Scientist: The nanobody covers a mostly helical surface, with hydrophobic and acidic patches, on a putative DNA-binding protein from Clostridium thermarum.

The target is MENHVEMSMLMGFYGTLLTEKQQDILSMYYDENLSLAEISEITNTSRQAIHDIIRRCHKQLLEYEEKLKLKENSIRNTEAKHSLLNSIRELKENISDSACREKIEAIEQEILKLL

The starting binder is EVQLVESGGGLVQTGGSLRLSCTASGSLSSFRLMGWYRQVPGTQYELVAGISSLGYTAYEDSVKGRFTISRDNAKNTLYLQMNSLKPEDTGMYYCAGLARGARRLSWGQGTQVTVSS

The two are predicted to dock like this:
């Protein structure tokens, strides 16, 4: 069994870049836990061809992440968001002026909307 | 918009155990994938453990055999059982999930784990 967790992640970020047939086969295999034989019967496609499609899709999804970095960038943006929120909240704790606190809270809300 | 809330972090001695919980405001069945990330001080966020909707798991090499991820769909809760804790496990732990149809992870606010000698 291929790395299901890795495939599940890549299908989420890049699945729509695959053809509908490829998406259906991957979903049957990774989301529905159907066997190659069951998928073969449903799609009228040989078991070997299904296996080859799944393997090629996995490589294609890895190449998409290597080139596009949607997963990596999503994680980086969350890191930055958490860091900014921590800094803003520390600043808010040290300021009692109500006008300044209102501006700080507005900035905090903008940061929360980034993702 | 599903919210994720972690709990169970704290201070523990080397060799001790903690169980982290992550409760979702919606159904866990809506997630294709869930997992725990951590930030050890001075590092980037790293996947510690993941679990697919079918129950397949993956672990970072350094935690294999010590940590166990699980999910309870009836309670809408993801767990991370952490045994044999080491000082290098110290960090901020985040629950994260990838909803079906989403192209962005949902994240909790994090819970601190501190392992003292």
């Amino acid at each position: 069994m291929e790395n299901h967790v890795e495939m599940s992640m890549l299908m989420g970020f890049y699945g729509t870049l695959l053809t509908e047939k490829q998406q259906d086969i991957l979903s049957m295999y990774y989301d529905e836990n159907l066997s190659l034989a069951e998928i073969s019967e449903i799609t009228n496609t040989s078991r070997q061809a299904i296996h080859d499609i799944i393997r090629r899709c996995h490589k294609q999804l890895l190449e998409y992440e290597e080139k596009l970095k949607l997963k990596e960038n999503s994680i980086r943006n969350t890191e930055a968001k958490h860091s900014l929120l921590n800094s803003i909240r520390e600043l808010k704790e040290n300021i009692s002026d109500s006008a300044c606190r209102e501006k700080i809270e507005a900035i905090e809300q903008e940061i929360l909307k980034l993702l | 918009e599903v919210q994720l809330v972690e709990s169970g972090g704290g201070l523990v001695q080397t060799g001790g155990s903690l169980r982290l919980s992550c409760t979702a405001s919606g159904s866990l069945s809506s997630f294709r994938l869930m997992g725990w990330y951590r930030q050890v001080p001075g590092t980037q966020y790293e996947l510690v453990a993941g679990i697919s909707s079918l129950g397949y798991t993956a672990y970072e090499d350094s935690v294999k055999g010590r940590f166990t991820i699980s999910r309870d769909n009836a309670k809408n809760t993801l767990y991370l059982q952490m045994n044999s804790l080491k000082p290098e496990d110290t960090g901020m732990y985040y629950c994260a999930g990838l909803a079906r149809g989403a192209r962005r992870l949902s994240w909790g606010q994090g819970t601190q784990v501190t392992v003292s000698s």

How do they meet?

Colleague: All structures and binding changes here come from computer predictions, not laboratory measurements. Numbering is sequential along each chain, without an antibody scheme. The binder's CDR loops cover the target's first helix, around Val5, Ser8 and Met9, and reach its Asp31. The framework lies against the target helix bearing Ile75 and His82.

Scientist: What happens in the first round, with binder edits Leu33Met, Gly50Ala, Ala58Leu and Arg100Ile?

Colleague: The variant is predicted to bind far worse. Originally, Leu33 rests against target Val5, Ser8 and Met9, positions 50 and 58 sit by Val5, and Arg100 pairs with target Asp31. No reliable pose emerges, so the new contacts are unknown.

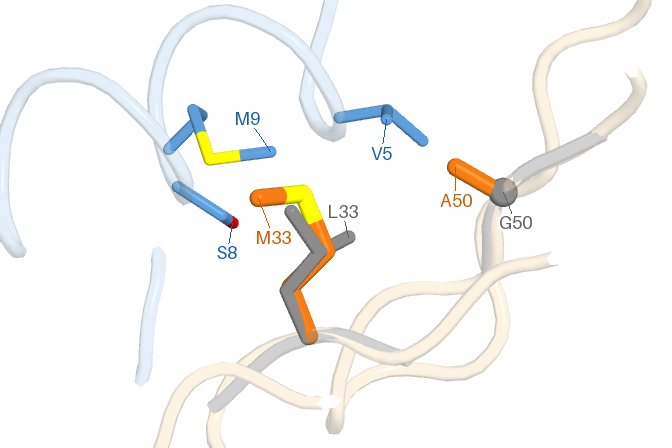
Leu33Met and Gly50Ala overlaid on the earlier pose, with old side chains gray, new ones orange, and target Val5, Ser8 and Met9 blue. Here and below, any dashes link polar atoms that lie close in one sampled model; the text counts only contacts that most of the models share.

Scientist: And Arg32Ser with Thr57Ser?

Colleague: The modelled interaction gets much weaker, with no dependable placement. Arg32 in CDR1 contacts target Ser8 and Met11 and forms a salt bridge with Asp31, whereas Thr57 only grazes target Val5. Losing arginine's reach and charge is the likelier cause.

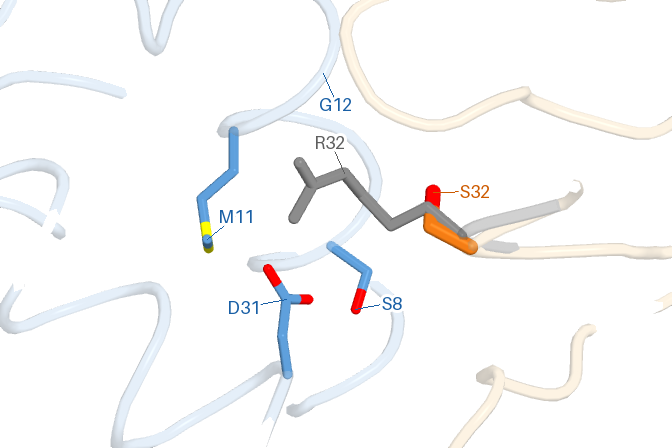
Arg32Ser on the earlier pose, with target Ser8, Met11 and Asp31.

Scientist: What about Arg32Tyr with Leu54Gly?

Colleague: That pair is computed to be strongly unfavorable. Tyr32 hydrogen-bonds to the backbone of target Ser8 and Gly12, and Gly54 to that of Asp31. The salt bridge from position 32 disappears, however, and the new bonds apparently cannot compensate.

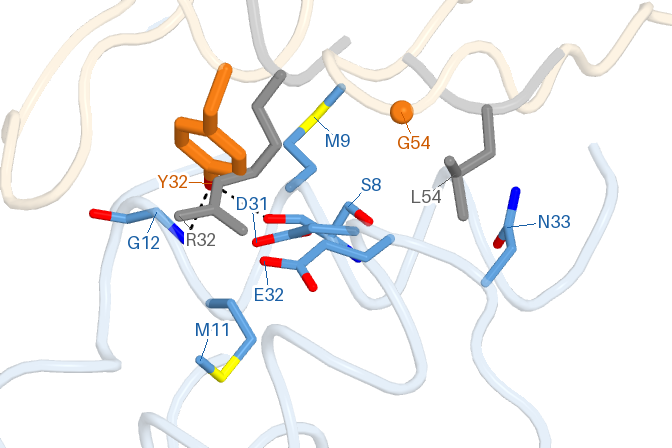
Arg32Tyr and Leu54Gly with target Ser8, Gly12 and Asp31.

Scientist: How does Ala58Leu fare alone?

Colleague: Predicted binding is far worse. This CDR2 alanine sits against target Val5, and with leucine the binder has no trustworthy pose. A branched hydrophobic side chain may fit poorly here, which could also account for the first round.

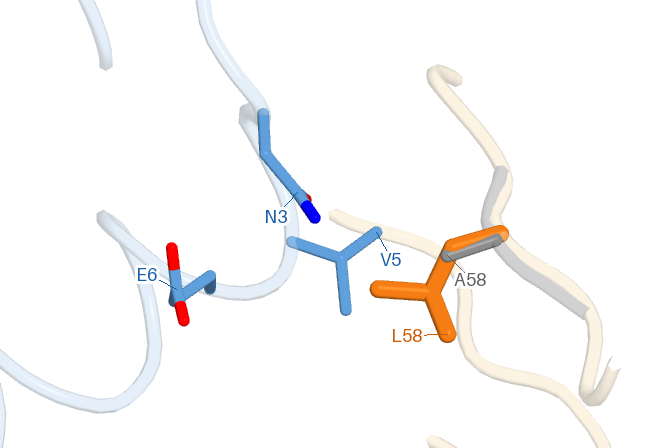
Ala58Leu on the earlier pose, with target Asn3, Val5 and Glu6.

Scientist: And Tyr56Lys, also in CDR2?

Colleague: It is computed to be about neutral. Tyrosine touches target Met1 and His4, while lysine keeps only His4, so the ring seems dispensable. The starting design remains the running best.

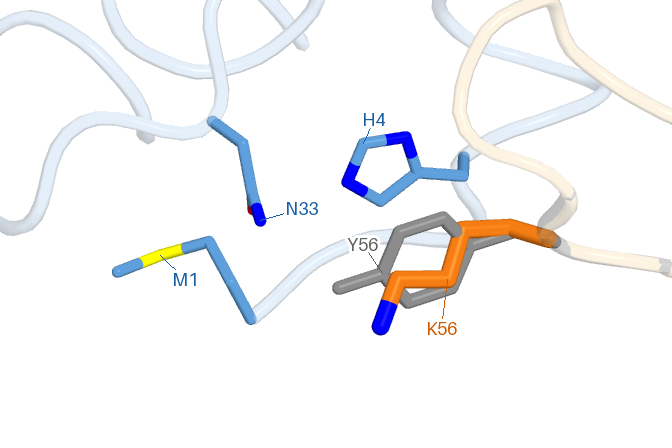
Tyr56Lys with target Met1, His4 and Asn33.

Scientist: What comes of Arg32Gln, Ile51Leu, Tyr56Asn and Leu105Tyr?

Colleague: The modelled interaction gets far weaker, and the pose is uncertain. Neutral glutamine cannot keep the salt bridge to target Asp31, but the other edits alter side chains near target Val5, His4 and Met9, so the blame may be shared.

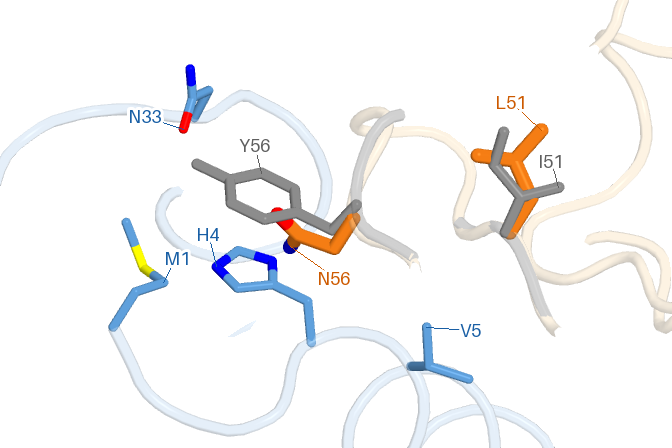
Tyr56Asn and Ile51Leu on the earlier pose, with target His4 and Val5.

Scientist: What about Leu54Gly with Ala58Glu?

Colleague: This is predicted to bind better and becomes the running best. Position 54 trades leucine's packing against target Asp31 and Asn33 for a backbone-to-backbone hydrogen bond with Asp31. Binder Ser53 also bonds to that backbone, though Arg100 loses its salt bridge. Glycine may let CDR2 approach more closely. Glu58 still touches target Val5, so size alone hardly explains leucine's result there. Neither edit can take sole credit.

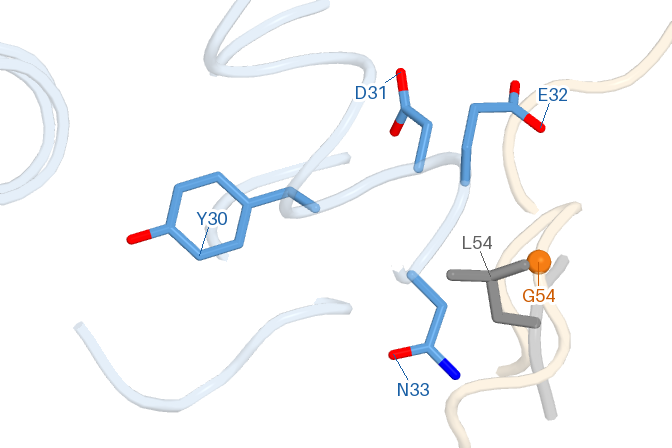
Leu54Gly with target Tyr30, Asp31, Glu32 and Asn33.

Scientist: And Tyr56Lys on this background?

Colleague: Now it is computed to be favorable, and it is carried forward. Both side chains contact target His4 and Asn33, so local contacts don't explain the gain. Elsewhere, Arg32 gains packing against target Met11 and Gly12, and Arg103 bonds to target Thr16. An edit's value can depend on its neighbors.

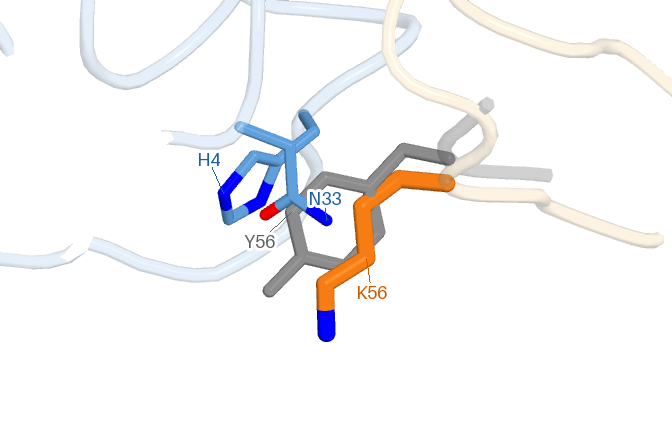
Tyr56Lys with target His4 and Asn33.

Scientist: How about Ile51Met, Gly54His, Lys56Ser and Glu58Phe?

Colleague: Binding is predicted to be much worse, with no reliable pose. These edits remodel CDR2 where it meets target His4, Val5 and Asp31. Rings at 54 and 58 might obstruct its close approach.

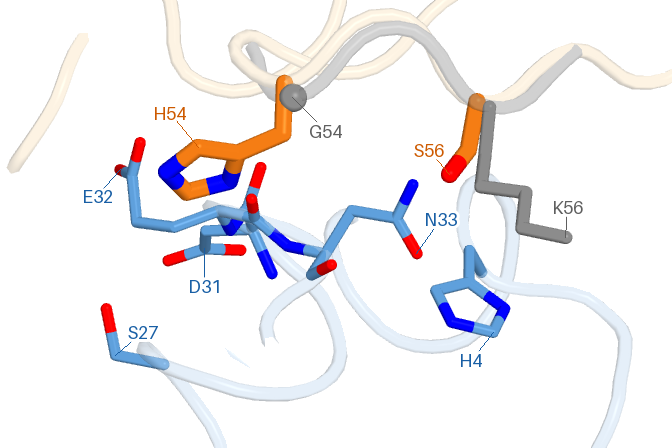
Gly54His and Lys56Ser on the earlier pose, with target His4, Asp31 and Asn33.

Scientist: And Ser53Gly with Leu105Phe?

Colleague: The modelled interaction is essentially unchanged, so neither is kept. Phe105 in CDR3 adds target Phe13 to leucine's contacts with Met9 and Ile75. Gly53 retains the backbone bond to target Asp31 but loses serine's bond to Glu32. A gain and a loss may cancel.

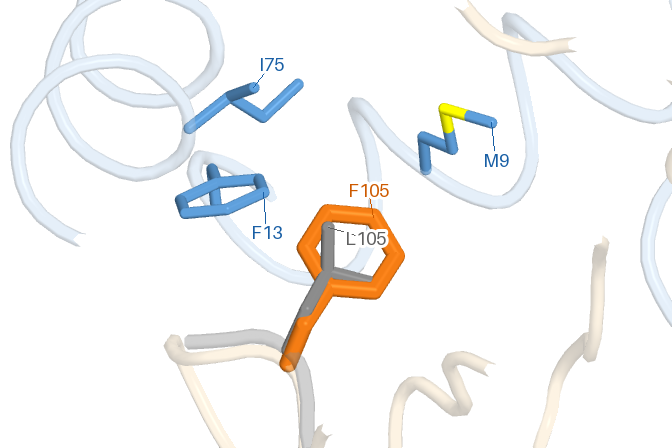
Leu105Phe with target Met9, Phe13 and Ile75.

Scientist: What do Leu33Ala, Ser52Thr, Ala99Lys and Leu105Phe do?

Colleague: The modelled interaction gets stronger, and all four join the running best. Phe105 spans target Met9, Phe13, Lys71 and Ile75, a largely hydrophobic patch that plausibly suits a ring. Thr52 nestles against target His4, Val5 and Asp31, where serine made little contact. Ala33 keeps target Met9 but gives up Ser8, and Lys99 has no lasting contact. Arg100 also regains its bridge to target Asp31. Individual contributions remain unresolved.

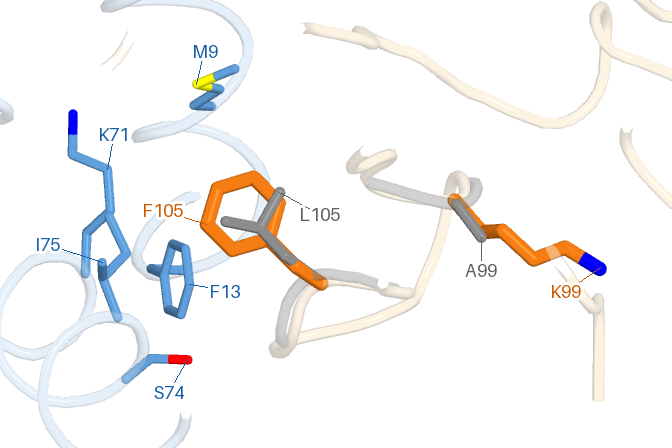
Leu105Phe and Ala99Lys with target Met9, Phe13, Lys71 and Ile75.

Scientist: What about Arg32Phe, Ala33Tyr, Lys56Asp and Arg100Asn?

Colleague: They are computed to be highly unfavorable, leaving the pose unresolved. Both arginines that pair with the target's acidic Asp31 and Glu32 patch are removed, and an acid is added nearby. Poorer charge matching is a reasonable suspect, as is tyrosine's bulk beside target Met9.

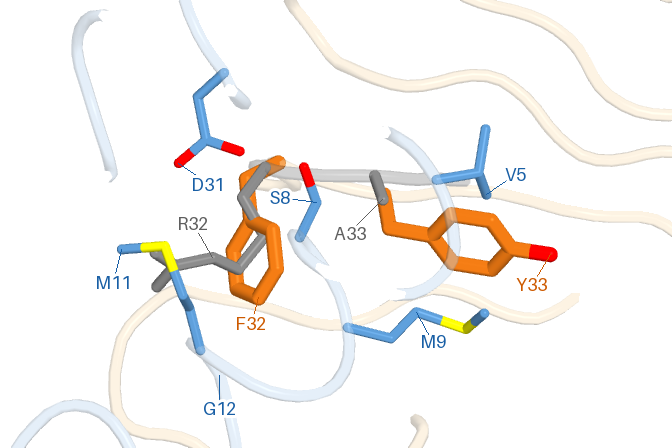
Arg32Phe and Ala33Tyr with target Ser8, Met9 and Asp31.

Scientist: And Arg32Phe with Arg103Asp, Arg104Tyr and Phe105Trp?

Colleague: That variant is predicted to bind worse. Phe32 lies against target Ser8, Gly12 and Asp31 without arginine's hydrogen bonds or salt bridge, which probably matters. Trp105 keeps most of the hydrophobic contacts and bonds to target Ser74. Positions 103 and 104 contribute little contact before or after.

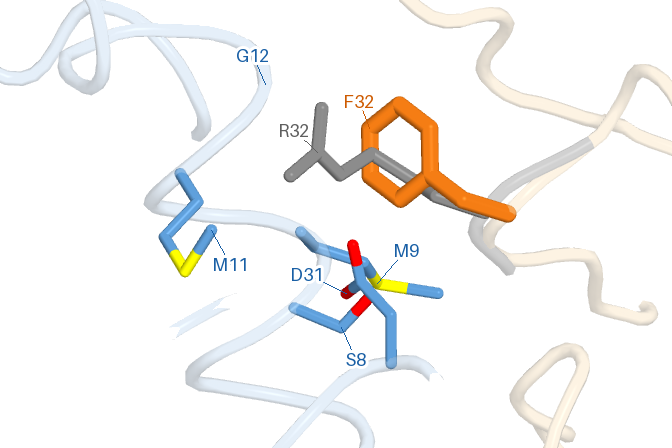
Arg32Phe with target Ser8, Gly12 and Asp31.

Scientist: What does Thr52Lys do alone?

Colleague: It makes the modelled interaction far weaker. Lysine loses target His4 and hydrogen-bonds to Ser8 and the Tyr30 backbone, but the binder shifts, and Arg32 loses its hold on target Ser8 and Met11. The longer side chain seems to make its bonds at Arg32's expense.

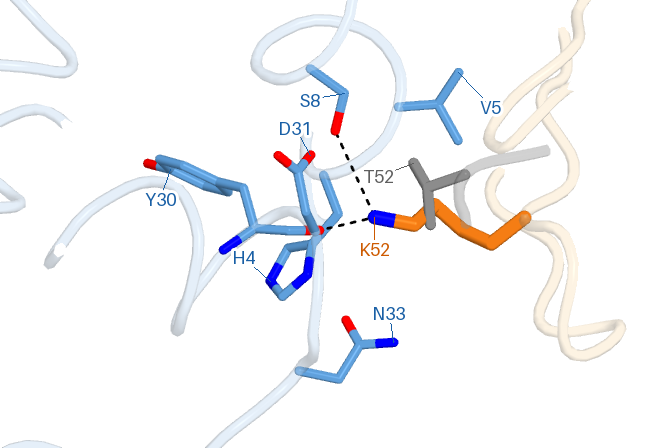
Thr52Lys with target His4, Ser8 and Tyr30.

Scientist: And Arg100Lys in CDR3?

Colleague: Predicted binding is about the same, so arginine stays. It bridges to target Asp31 and Glu32, while lysine reaches only Glu32. A positive charge near this patch may be enough.

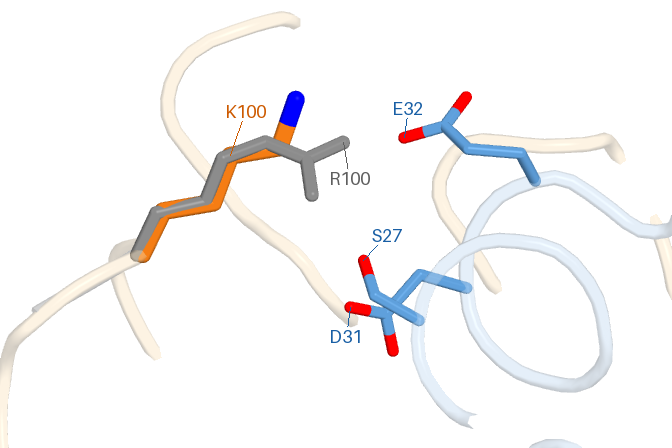
Arg100Lys with target Ser27, Asp31 and Glu32.

Scientist: How do Gly50Pro, Gly54Asp, Arg103Ala and Phe105Tyr fare?

Colleague: They are predicted to bind far worse, with no credible pose to inspect. Asp54 would put negative charge beside target Asp31, proline could distort the backbone near target Val5, and Tyr105 would bring a hydroxyl to the hydrophobic patch. Arg103 had only glancing contacts to lose.

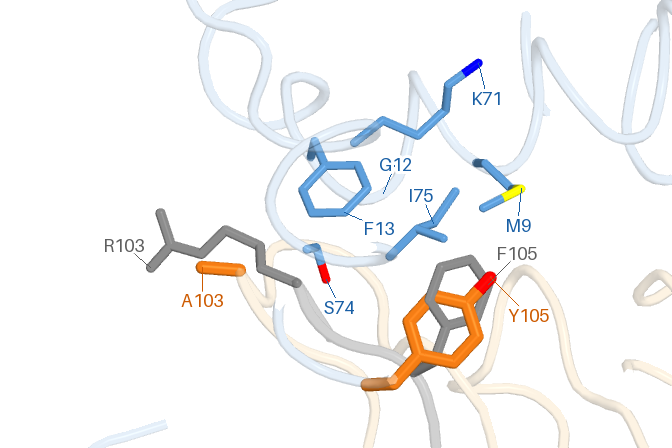
Phe105Tyr and Arg103Ala on the earlier pose, with target Met9, Phe13 and Ile75.

Scientist: What about Arg32Lys, Ile51Asn, Ser53Asp and Thr57Ser?

Colleague: The set is computed to be very unfavorable. Lys32 keeps the bridge to target Asp31 but loses Met11 and Gly12. Asp53 gives up the backbone bond to target Asp31 and sits close to Glu32, where repulsion is likely. Positions 51 and 57 hardly touch the target, though Asn51 might unsettle the fold.

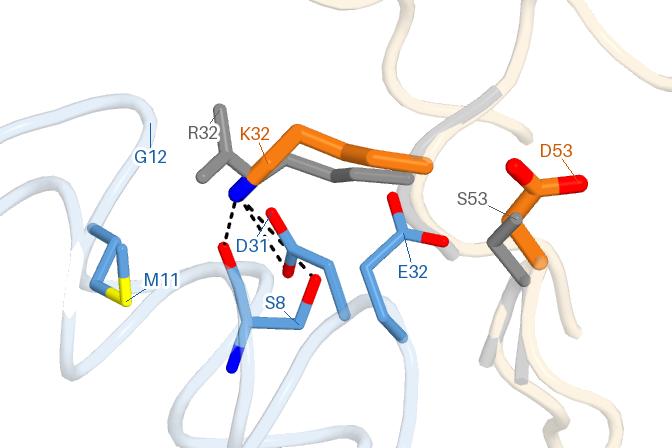
Arg32Lys and Ser53Asp with target Met11, Asp31 and Glu32.

Scientist: Which design comes out best overall?

Colleague: The one carrying Leu33Ala, Ser52Thr, Leu54Gly, Tyr56Lys, Ala58Glu, Ala99Lys and Leu105Phe. It is predicted to bind far better than the start, with a confidently modelled interface.

Its sequence is EVQLVESGGGLVQTGGSLRLSCTASGSLSSFRAMGWYRQVPGTQYELVAGITSGGKTEYEDSVKGRFTISRDNAKNTLYLQMNSLKPEDTGMYYCAGLKRGARRFSWGQGTQVTVSS

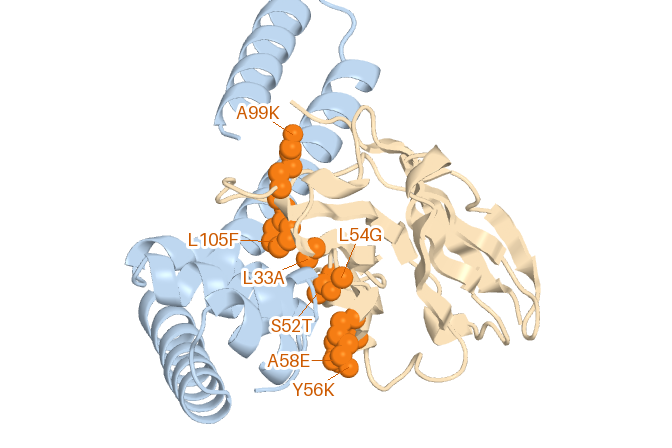
The final complex, with the target pale blue, the binder pale orange and changed side chains as orange spheres.

Scientist: So what does this target want from a binder?

Colleague: The predictions favor arginine at binder position 32, linking the target's first helix to its Asp31. Every variant replacing it fares worse, though always alongside other edits. They also favor a positive charge at 100 and a compact CDR2, with Thr52 packing closely and Ser53 and Gly54 bonding to the target backbone. Phe105 suits the patch of target Met9, Phe13 and Ile75, although its benefit is never isolated. Framework residues Tyr37, Gln44, Tyr45 and Trp107, never edited, supply packing and hydrogen bonds along the target helix from Ile75 to His82.

The predictions argue against lysine at 52 and leucine at 58 and, less directly, against acids at 53 or 54, which face the target's own negative charges.